# Designing a minibinder against a DUF2591 protein

The target was a DUF2591 domain-containing protein from Pseudomonadota, possibly a single domain of a longer chain.

Target sequence: MMRVTSLEGPLLDFWVAKSENLKLLPEPGEDGLRHVNGSGYWHPGTYHPSSDWSQGGAIVANDWYAIEDALIEWFGINWPFIKAITDTPLKWLMRAYVKTKFGDEVEEVENLLPGQ

Its site combined a helical surface with an adjoining loop rich in nonpolar side chains. The binder was a helical miniprotein of 94 residues.

Starting binder: SEVEEFLSEEDKKDFALFQKIKKAIKEGAPPEEIVELAKPFIEKQGIFQVLQIVRNARKSKNFIKFLKLLIKAVKDKHFKKILEKMLKIAEEEQ

Structure prediction before any mutation:
């Protein structure tokens, strides 16, 4: 088990995709997410909501109240004033989103791009 | 954890401003007043403070008008898009 508060980069983006239960169907042969339902593997080249506001911002807009509740549970009501969080806001917003769906811990995933 | 309990002088001022805004929302202040009070957060790109204000205003009578005024005041392109999507969701709920 891995702490959600430790997720970052492609691993965080993978768990965000699982939290969305999205059917991300990238074009064949492109770098990017191949499947969202667990039948394939993730490629971080096109799906990076934790570093791309155009992707992560929609998640925040859709689920803001649950995301804020998760941040309050981790950090208390003063969370908007904690500089470590406010310096990397999209990362923490996406971690909080994963918490809303899976809780504080998730299964470890060692290989996001399995050998073919 | 002791460091997390002590706010800088600037953070104390921001916290006090946030409490004033929250009180004004609870007392039914017009949306124009709320956006004006929130301007220091908007101008320094305090996305978290602004989003928390949106949460506090969600049940307010003029929430749609508040969001429209807030979108007009925000300059950051990505932040504006987040608020525009919240506006669309709020309009669909009415």

The structures and effects described here all came from computational prediction, not measurement, and real binding may differ.

At the start, binder helix 2 lay against the target's loop at Phe81. Helix 4 reached from that loop to target Trp64, Tyr65 and Glu68, while helix 6 covered target Trp53, Gly57 and Ala61. Each candidate was made from, and compared with, the best design so far, called the parent sequence.

## Helix 4 and the edge of the loop

The first candidate carried F48P. Binder Phe48, in helix 4, had packed against target Trp79, Pro80, Ile85, Thr86, Pro89 and Leu93. The calculation strongly favored the edit, and this became the parent sequence. Pro48 kept only Trp79, Pro80 and Pro89. Binder Gln52 gained a hydrogen bond to the target's Ile77 backbone and binder His78 reached target Ser54, although binder Asp14 drew away from target Phe81. Proline is often tolerated near the start of a helix, and its compact ring may have let the binder seat better.

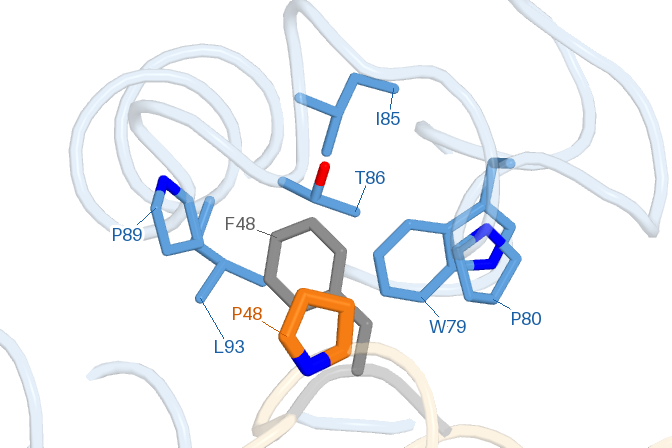
F48P beside target Trp79, Pro80, Thr86 and Pro89, with the old side chain gray, the new one orange and target residues blue. Here and below, any dashes link polar atoms that lie close in one sampled model; the text follows the consensus of the predictions, so the two can differ.

D14M and L51V came together. Binder Asp14, in helix 2, had only grazed target Phe81, while Leu51, in helix 4, had rested on target Leu93. The pair was predicted to impair binding severely and was dropped. No reliable bound arrangement emerged. Valine is shorter than leucine and less suited to helices, but its effect could not be separated from the methionine's.

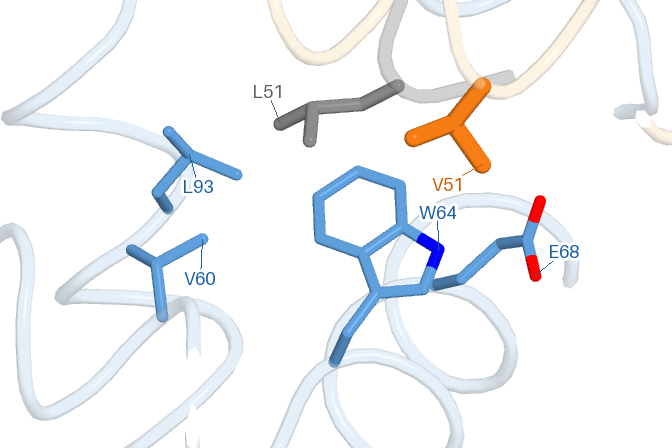
L51V near target Val60, Trp64 and Leu93.

## Helix 1 and target Phe81

V3F changed a helix 1 residue that had made only glancing contact with target Ile82. It was predicted to stabilize the complex greatly and was carried forward. Phe3 packed against target Asn78, Phe81 and Ile82, probably because the larger ring could cover a greasy surface that valine scarcely reached. Elsewhere, binder Pro48 picked up target Thr86, and binder Leu51 met target Trp64 with both packing and a backbone hydrogen bond, as binder Val54 and Phe63 left that tryptophan.

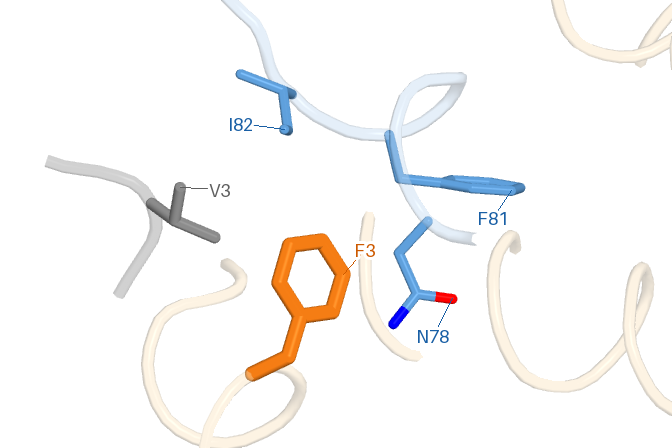
V3F with target Asn78, Phe81 and Ile82, the old binder laid onto the new pose.

## Helix 4 along target Trp64 and Tyr65

L51F replaced the binder leucine that now lay on target Trp64. The calculation strongly disfavored it, so leucine stayed. Phe51 touched target Val60 and Trp64, but the backbone hydrogen bond disappeared, as did the contacts of binder Pro48 with target Thr86 and binder Lys85 with target Ala58. The rigid ring seemed to fit poorly enough to shift its neighbors.

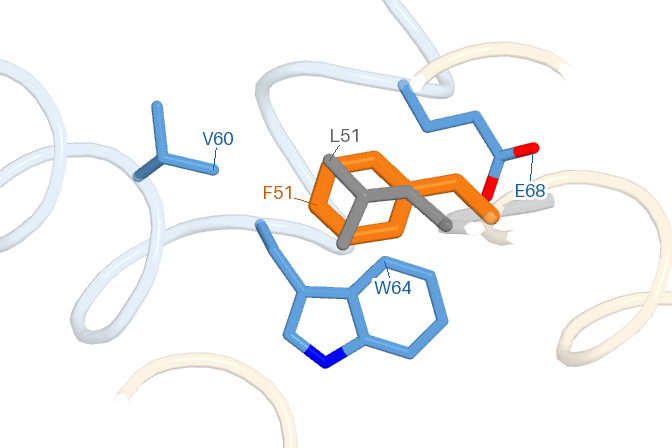
L51F among target Val60, Trp64 and Glu68.

Farther along helix 4, R58L removed an arginine that had packed on target Tyr65. The edit was predicted to be neutral and was not kept. Leu58 made no lasting contact with the target. Binder Leu51 regained target Leu93, while binder Gln52 lost its packing on target Glu68. The arginine's contact apparently contributed little.

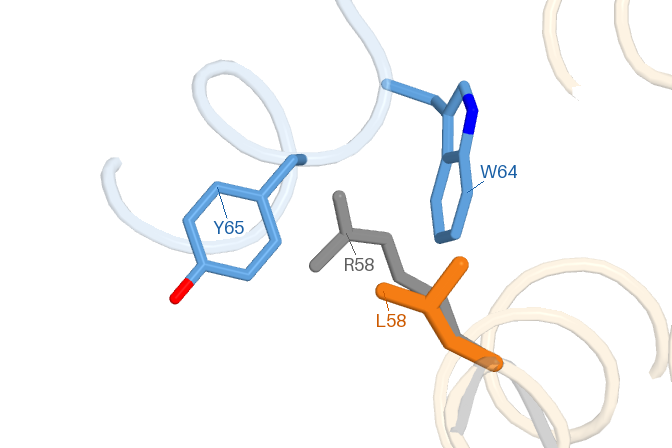
R58L near target Trp64 and Tyr65.

Another candidate combined R55N and K85R. Binder Arg55 had formed salt bridges with target Glu68 and Asp69, packed on Tyr65 and Glu68, and hydrogen-bonded to the Tyr65 backbone. Binder Lys85, in helix 6, had touched target Ala58, Ala61 and Asn62. Together the edits were predicted to improve binding, and both entered the parent sequence. Asn55 still packed on Tyr65 and hydrogen-bonded to Glu68, while Arg85 kept the two alanines. The salt bridges were evidently dispensable here, but the contacts did not explain the gain, and neither edit was tested alone.

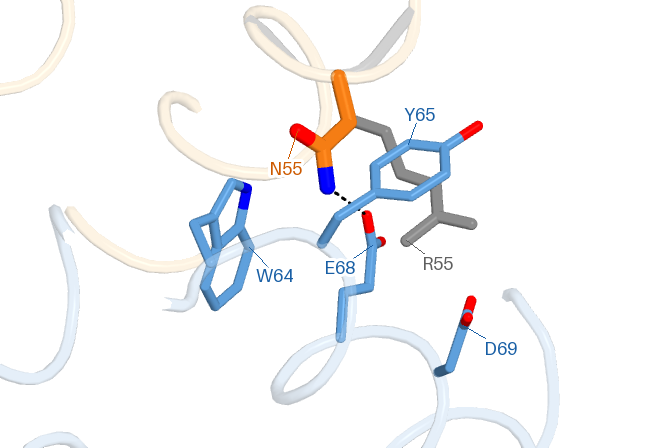
R55N with target Trp64, Tyr65, Glu68 and Asp69.

## Helices 4 and 6 across the helical surface

Q49L was paired with M86W. Binder Gln49 had hydrogen-bonded to the backbone of target Pro80 and packed on Phe81, and binder Met86, in helix 6, had lain on target Ala61 and Trp64. This candidate was expected to hurt considerably and was set aside. The model could not place it with confidence. Leucine cannot make a side-chain hydrogen bond, and tryptophan may have crowded the helical surface, so either could have been responsible.

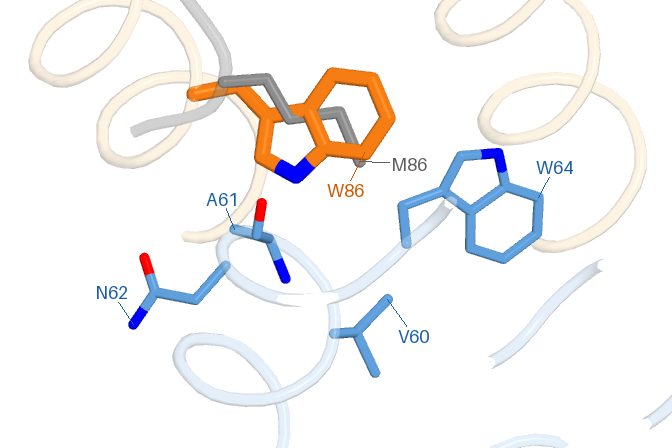
M86W beside target Val60, Ala61, Asn62 and Trp64.

L51R put a positive charge where binder Leu51 had packed on target Trp64 and Leu93 and made its backbone hydrogen bond. It was predicted to be highly deleterious, and the parent sequence stood. No dependable pose was found, plausibly because a long, charged side chain is costly to bury among nonpolar residues.

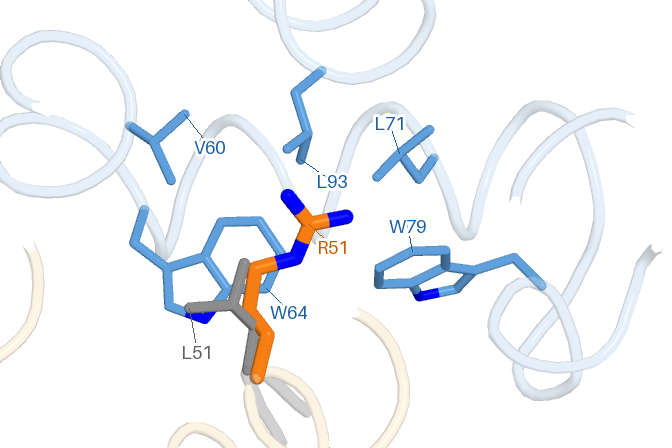
L51R near target Val60, Trp64, Trp79 and Leu93, the variant laid onto the parent's pose.

L51E tried the opposite charge in the same spot, together with H78N in helix 6, where binder His78 had packed on target Trp53 and Ser54. The combination was predicted to destabilize the complex sharply and was discarded. Its placement was again uncertain. A buried carboxylate was a likely cause, though the asparagine may have contributed.

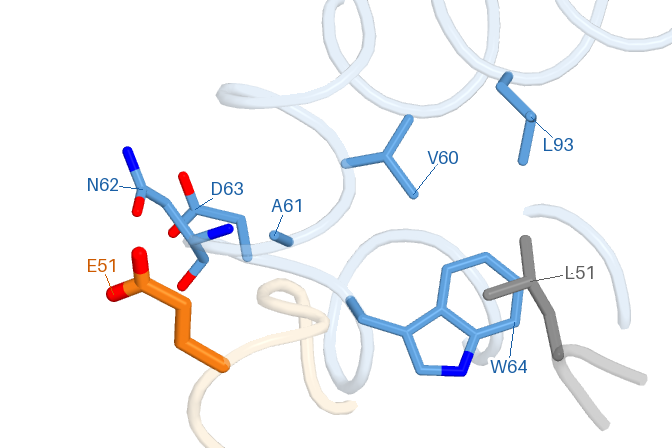
L51E near target Val60, Trp64 and Leu93, the variant laid onto the parent's pose.

H78E changed only that binder histidine facing target Trp53 and Ser54. Predicted binding was essentially unchanged, and histidine was retained. Glu78 packed on the same residues, suggesting that this contact did not require a ring and could tolerate a charge.

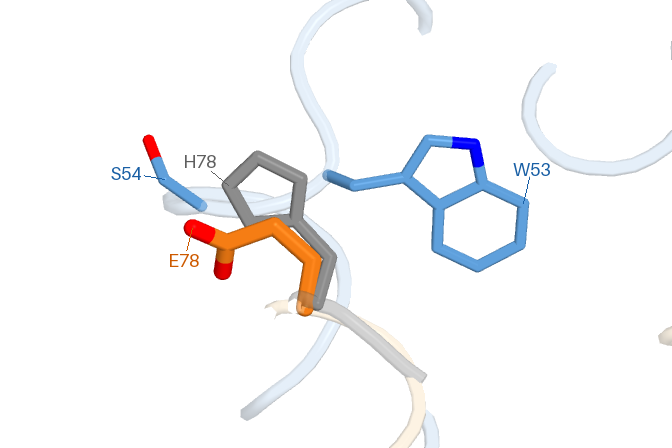
H78E against target Trp53 and Ser54.

## The aromatic patch and nearby positions

F15A and F41L removed two binder rings at once. Phe15, in helix 2, had packed on target Asn78 and Phe81, and Phe41, in helix 3, on Phe81. The calculation heavily disfavored the pair, and both phenylalanines stayed. Ala15 still touched Phe81, but Leu41 had no consistent contact. Binder Phe3 also lost Phe81 and binder His78 lost target Ser54, although binder Gln49 gained packing on target Pro80. The rings probably enclosed Phe81 as a group, but the share due to each edit was unknown.

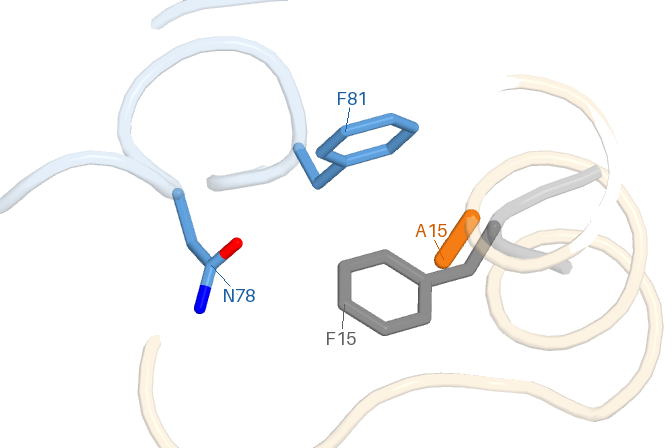
F15A beside target Asn78 and Phe81.

Back in helix 4, L51K substituted lysine for the binder leucine against target Trp64 and Leu93. It was expected to hurt binding badly and was not adopted. The prediction gave no trustworthy docking. As with arginine, the likely problem was a charge in a space suited to a medium-sized nonpolar side chain.

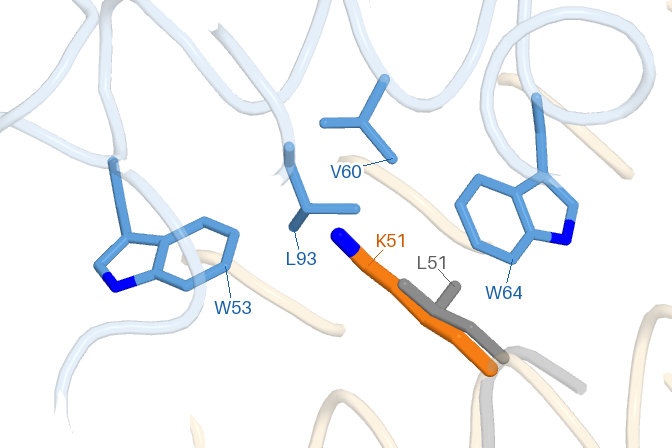
L51K near target Trp53, Val60, Trp64 and Leu93, the variant laid onto the parent's pose.

F15Y added a hydroxyl to the binder ring that lay on target Asn78 and Phe81. The calculation neither favored nor disfavored it, so the parent sequence was unchanged. Tyr15 preserved the packing and added a hydrogen bond to Asn78. That bond may have done little more than replace bonds to water.

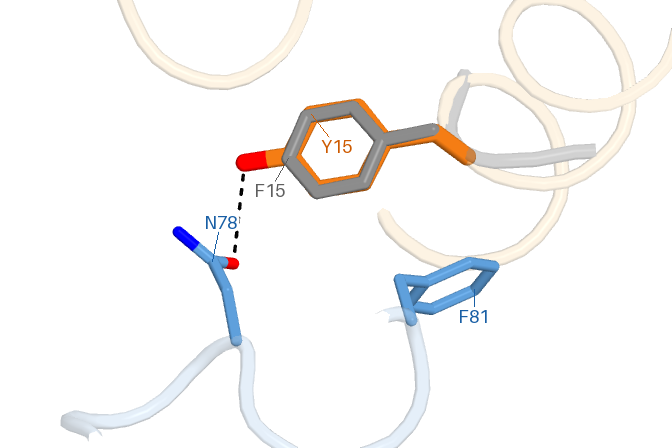
F15Y with target Asn78 and Phe81.

Also in helix 2, K22F replaced a lysine that had just brushed target Ile77. The edit was predicted to be deleterious and was left out. Phe22 found no stable partner on the target. The contacts offered no clear explanation, although an exposed nonpolar ring may have suited this position less than lysine did.

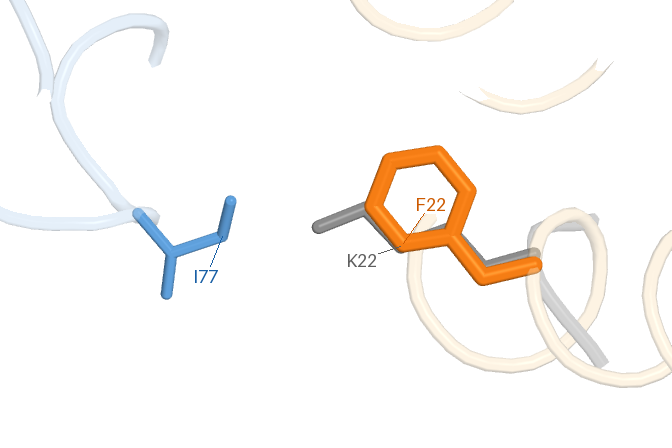
K22F near target Ile77.

## Helices 4 and 6 around target Trp64 and Trp79

M86L altered the binder methionine resting on target Ala61 and Trp64. Its predicted effect was neutral, and methionine remained. Leu86 kept Ala61 but no longer reached Trp64, which suggested that this particular tryptophan contact mattered little.

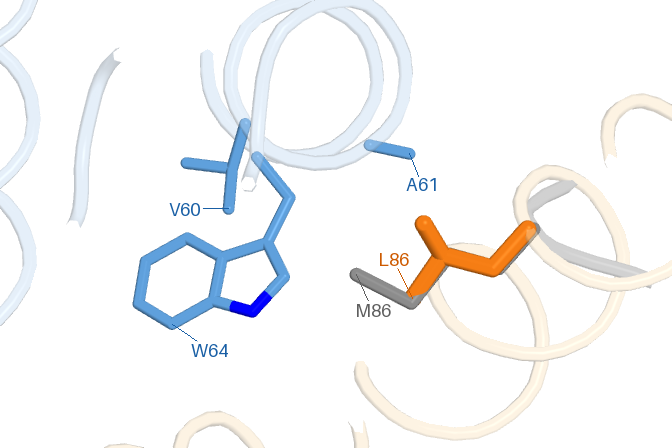
M86L beside target Val60, Ala61 and Trp64.

Q52Y changed a helix 4 residue that had bridged the target's helix and loop. Binder Gln52 had hydrogen-bonded to target Glu68 and the Ile77 backbone while packing on Glu68 and Pro80. The edit was predicted to impair binding markedly and was rejected. Tyr52 kept the Ile77 bond and added packing on Ile77 and Trp79, but lost the hydrogen bond to Glu68. Extra bulk apparently could not replace an amide able to bond to both sides.

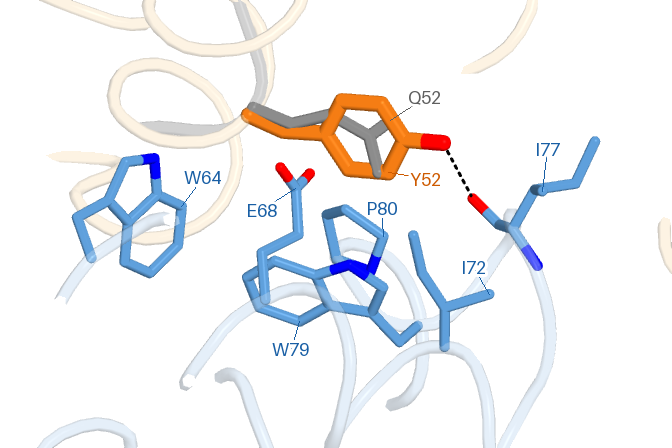
Q52Y among target Glu68, Ile77, Trp79 and Pro80.

P48F restored the original phenylalanine, accompanied by H78G. Binder Pro48 had packed on target Trp79, Pro80, Thr86 and Pro89, and binder His78 on target Trp53 and Ser54. The calculation strongly disfavored this candidate, and neither edit was kept. Phe48 again reached target Ile85 and Leu93, and binder Ile47 touched target Pro89. However, Gly78 made no steady contact, and binder Phe41 left target Phe81. The result agreed with the earlier preference for proline, but glycine could also have contributed by removing packing and loosening helix 6.

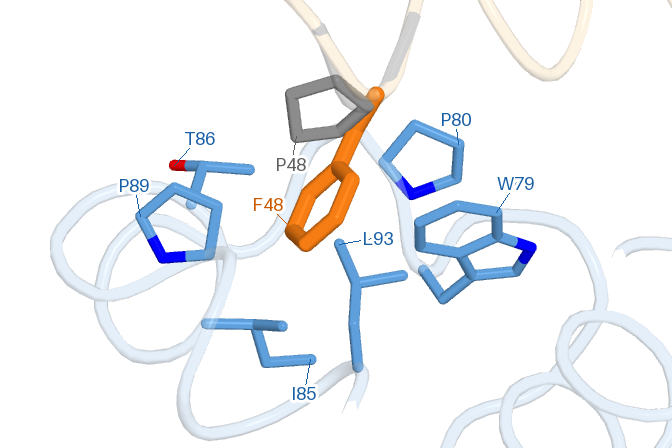
P48F beside target Trp79, Pro80, Ile85, Thr86, Pro89 and Leu93.

## What the predictions favored

The best design carried V3F, F48P, R55N and K85R. It was predicted to bind far better than the starting binder, and its interface was modelled with confidence.

Final binder: SEFEEFLSEEDKKDFALFQKIKKAIKEGAPPEEIVELAKPFIEKQGIPQVLQIVNNARKSKNFIKFLKLLIKAVKDKHFKKILERMLKIAEEEQ

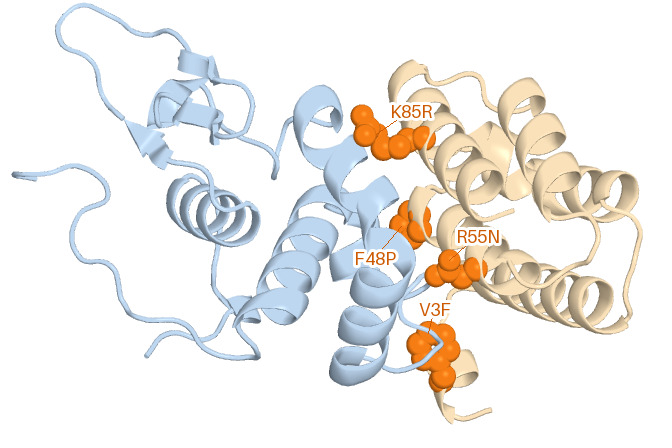
The whole final complex, with the target pale blue, the binder pale orange and side chains that differ from the start as orange spheres.

The predictions favored surrounding target Phe81 with aromatic rings, supplied by binder Phe3, Phe15, Phe18 and Phe41, with tyrosine also acceptable at 15. Along helix 4 they favored a compact proline at 48 against target Trp79 and Pro80, leucine at 51 against target Trp64 and Leu93, and glutamine at 52 linking target Glu68 to the Ile77 backbone. Binder Gln49 bonded to the target's Pro80 backbone, though its importance was not isolated.

Binder Asn55 and Arg85 were favored as a pair, with no need for salt bridges at 55. Helix 6 covered target Trp53 through Ala61 and tolerated glutamate at 78 or leucine at 86, while helix 4 tolerated leucine at 58.

The calculations argued against charge or an aromatic ring at binder position 51, tyrosine at 52, phenylalanine at 22, and removing the rings at 15 and 41 together. Overall, they favored side chains that fitted their part of the site over those that simply touched more of it.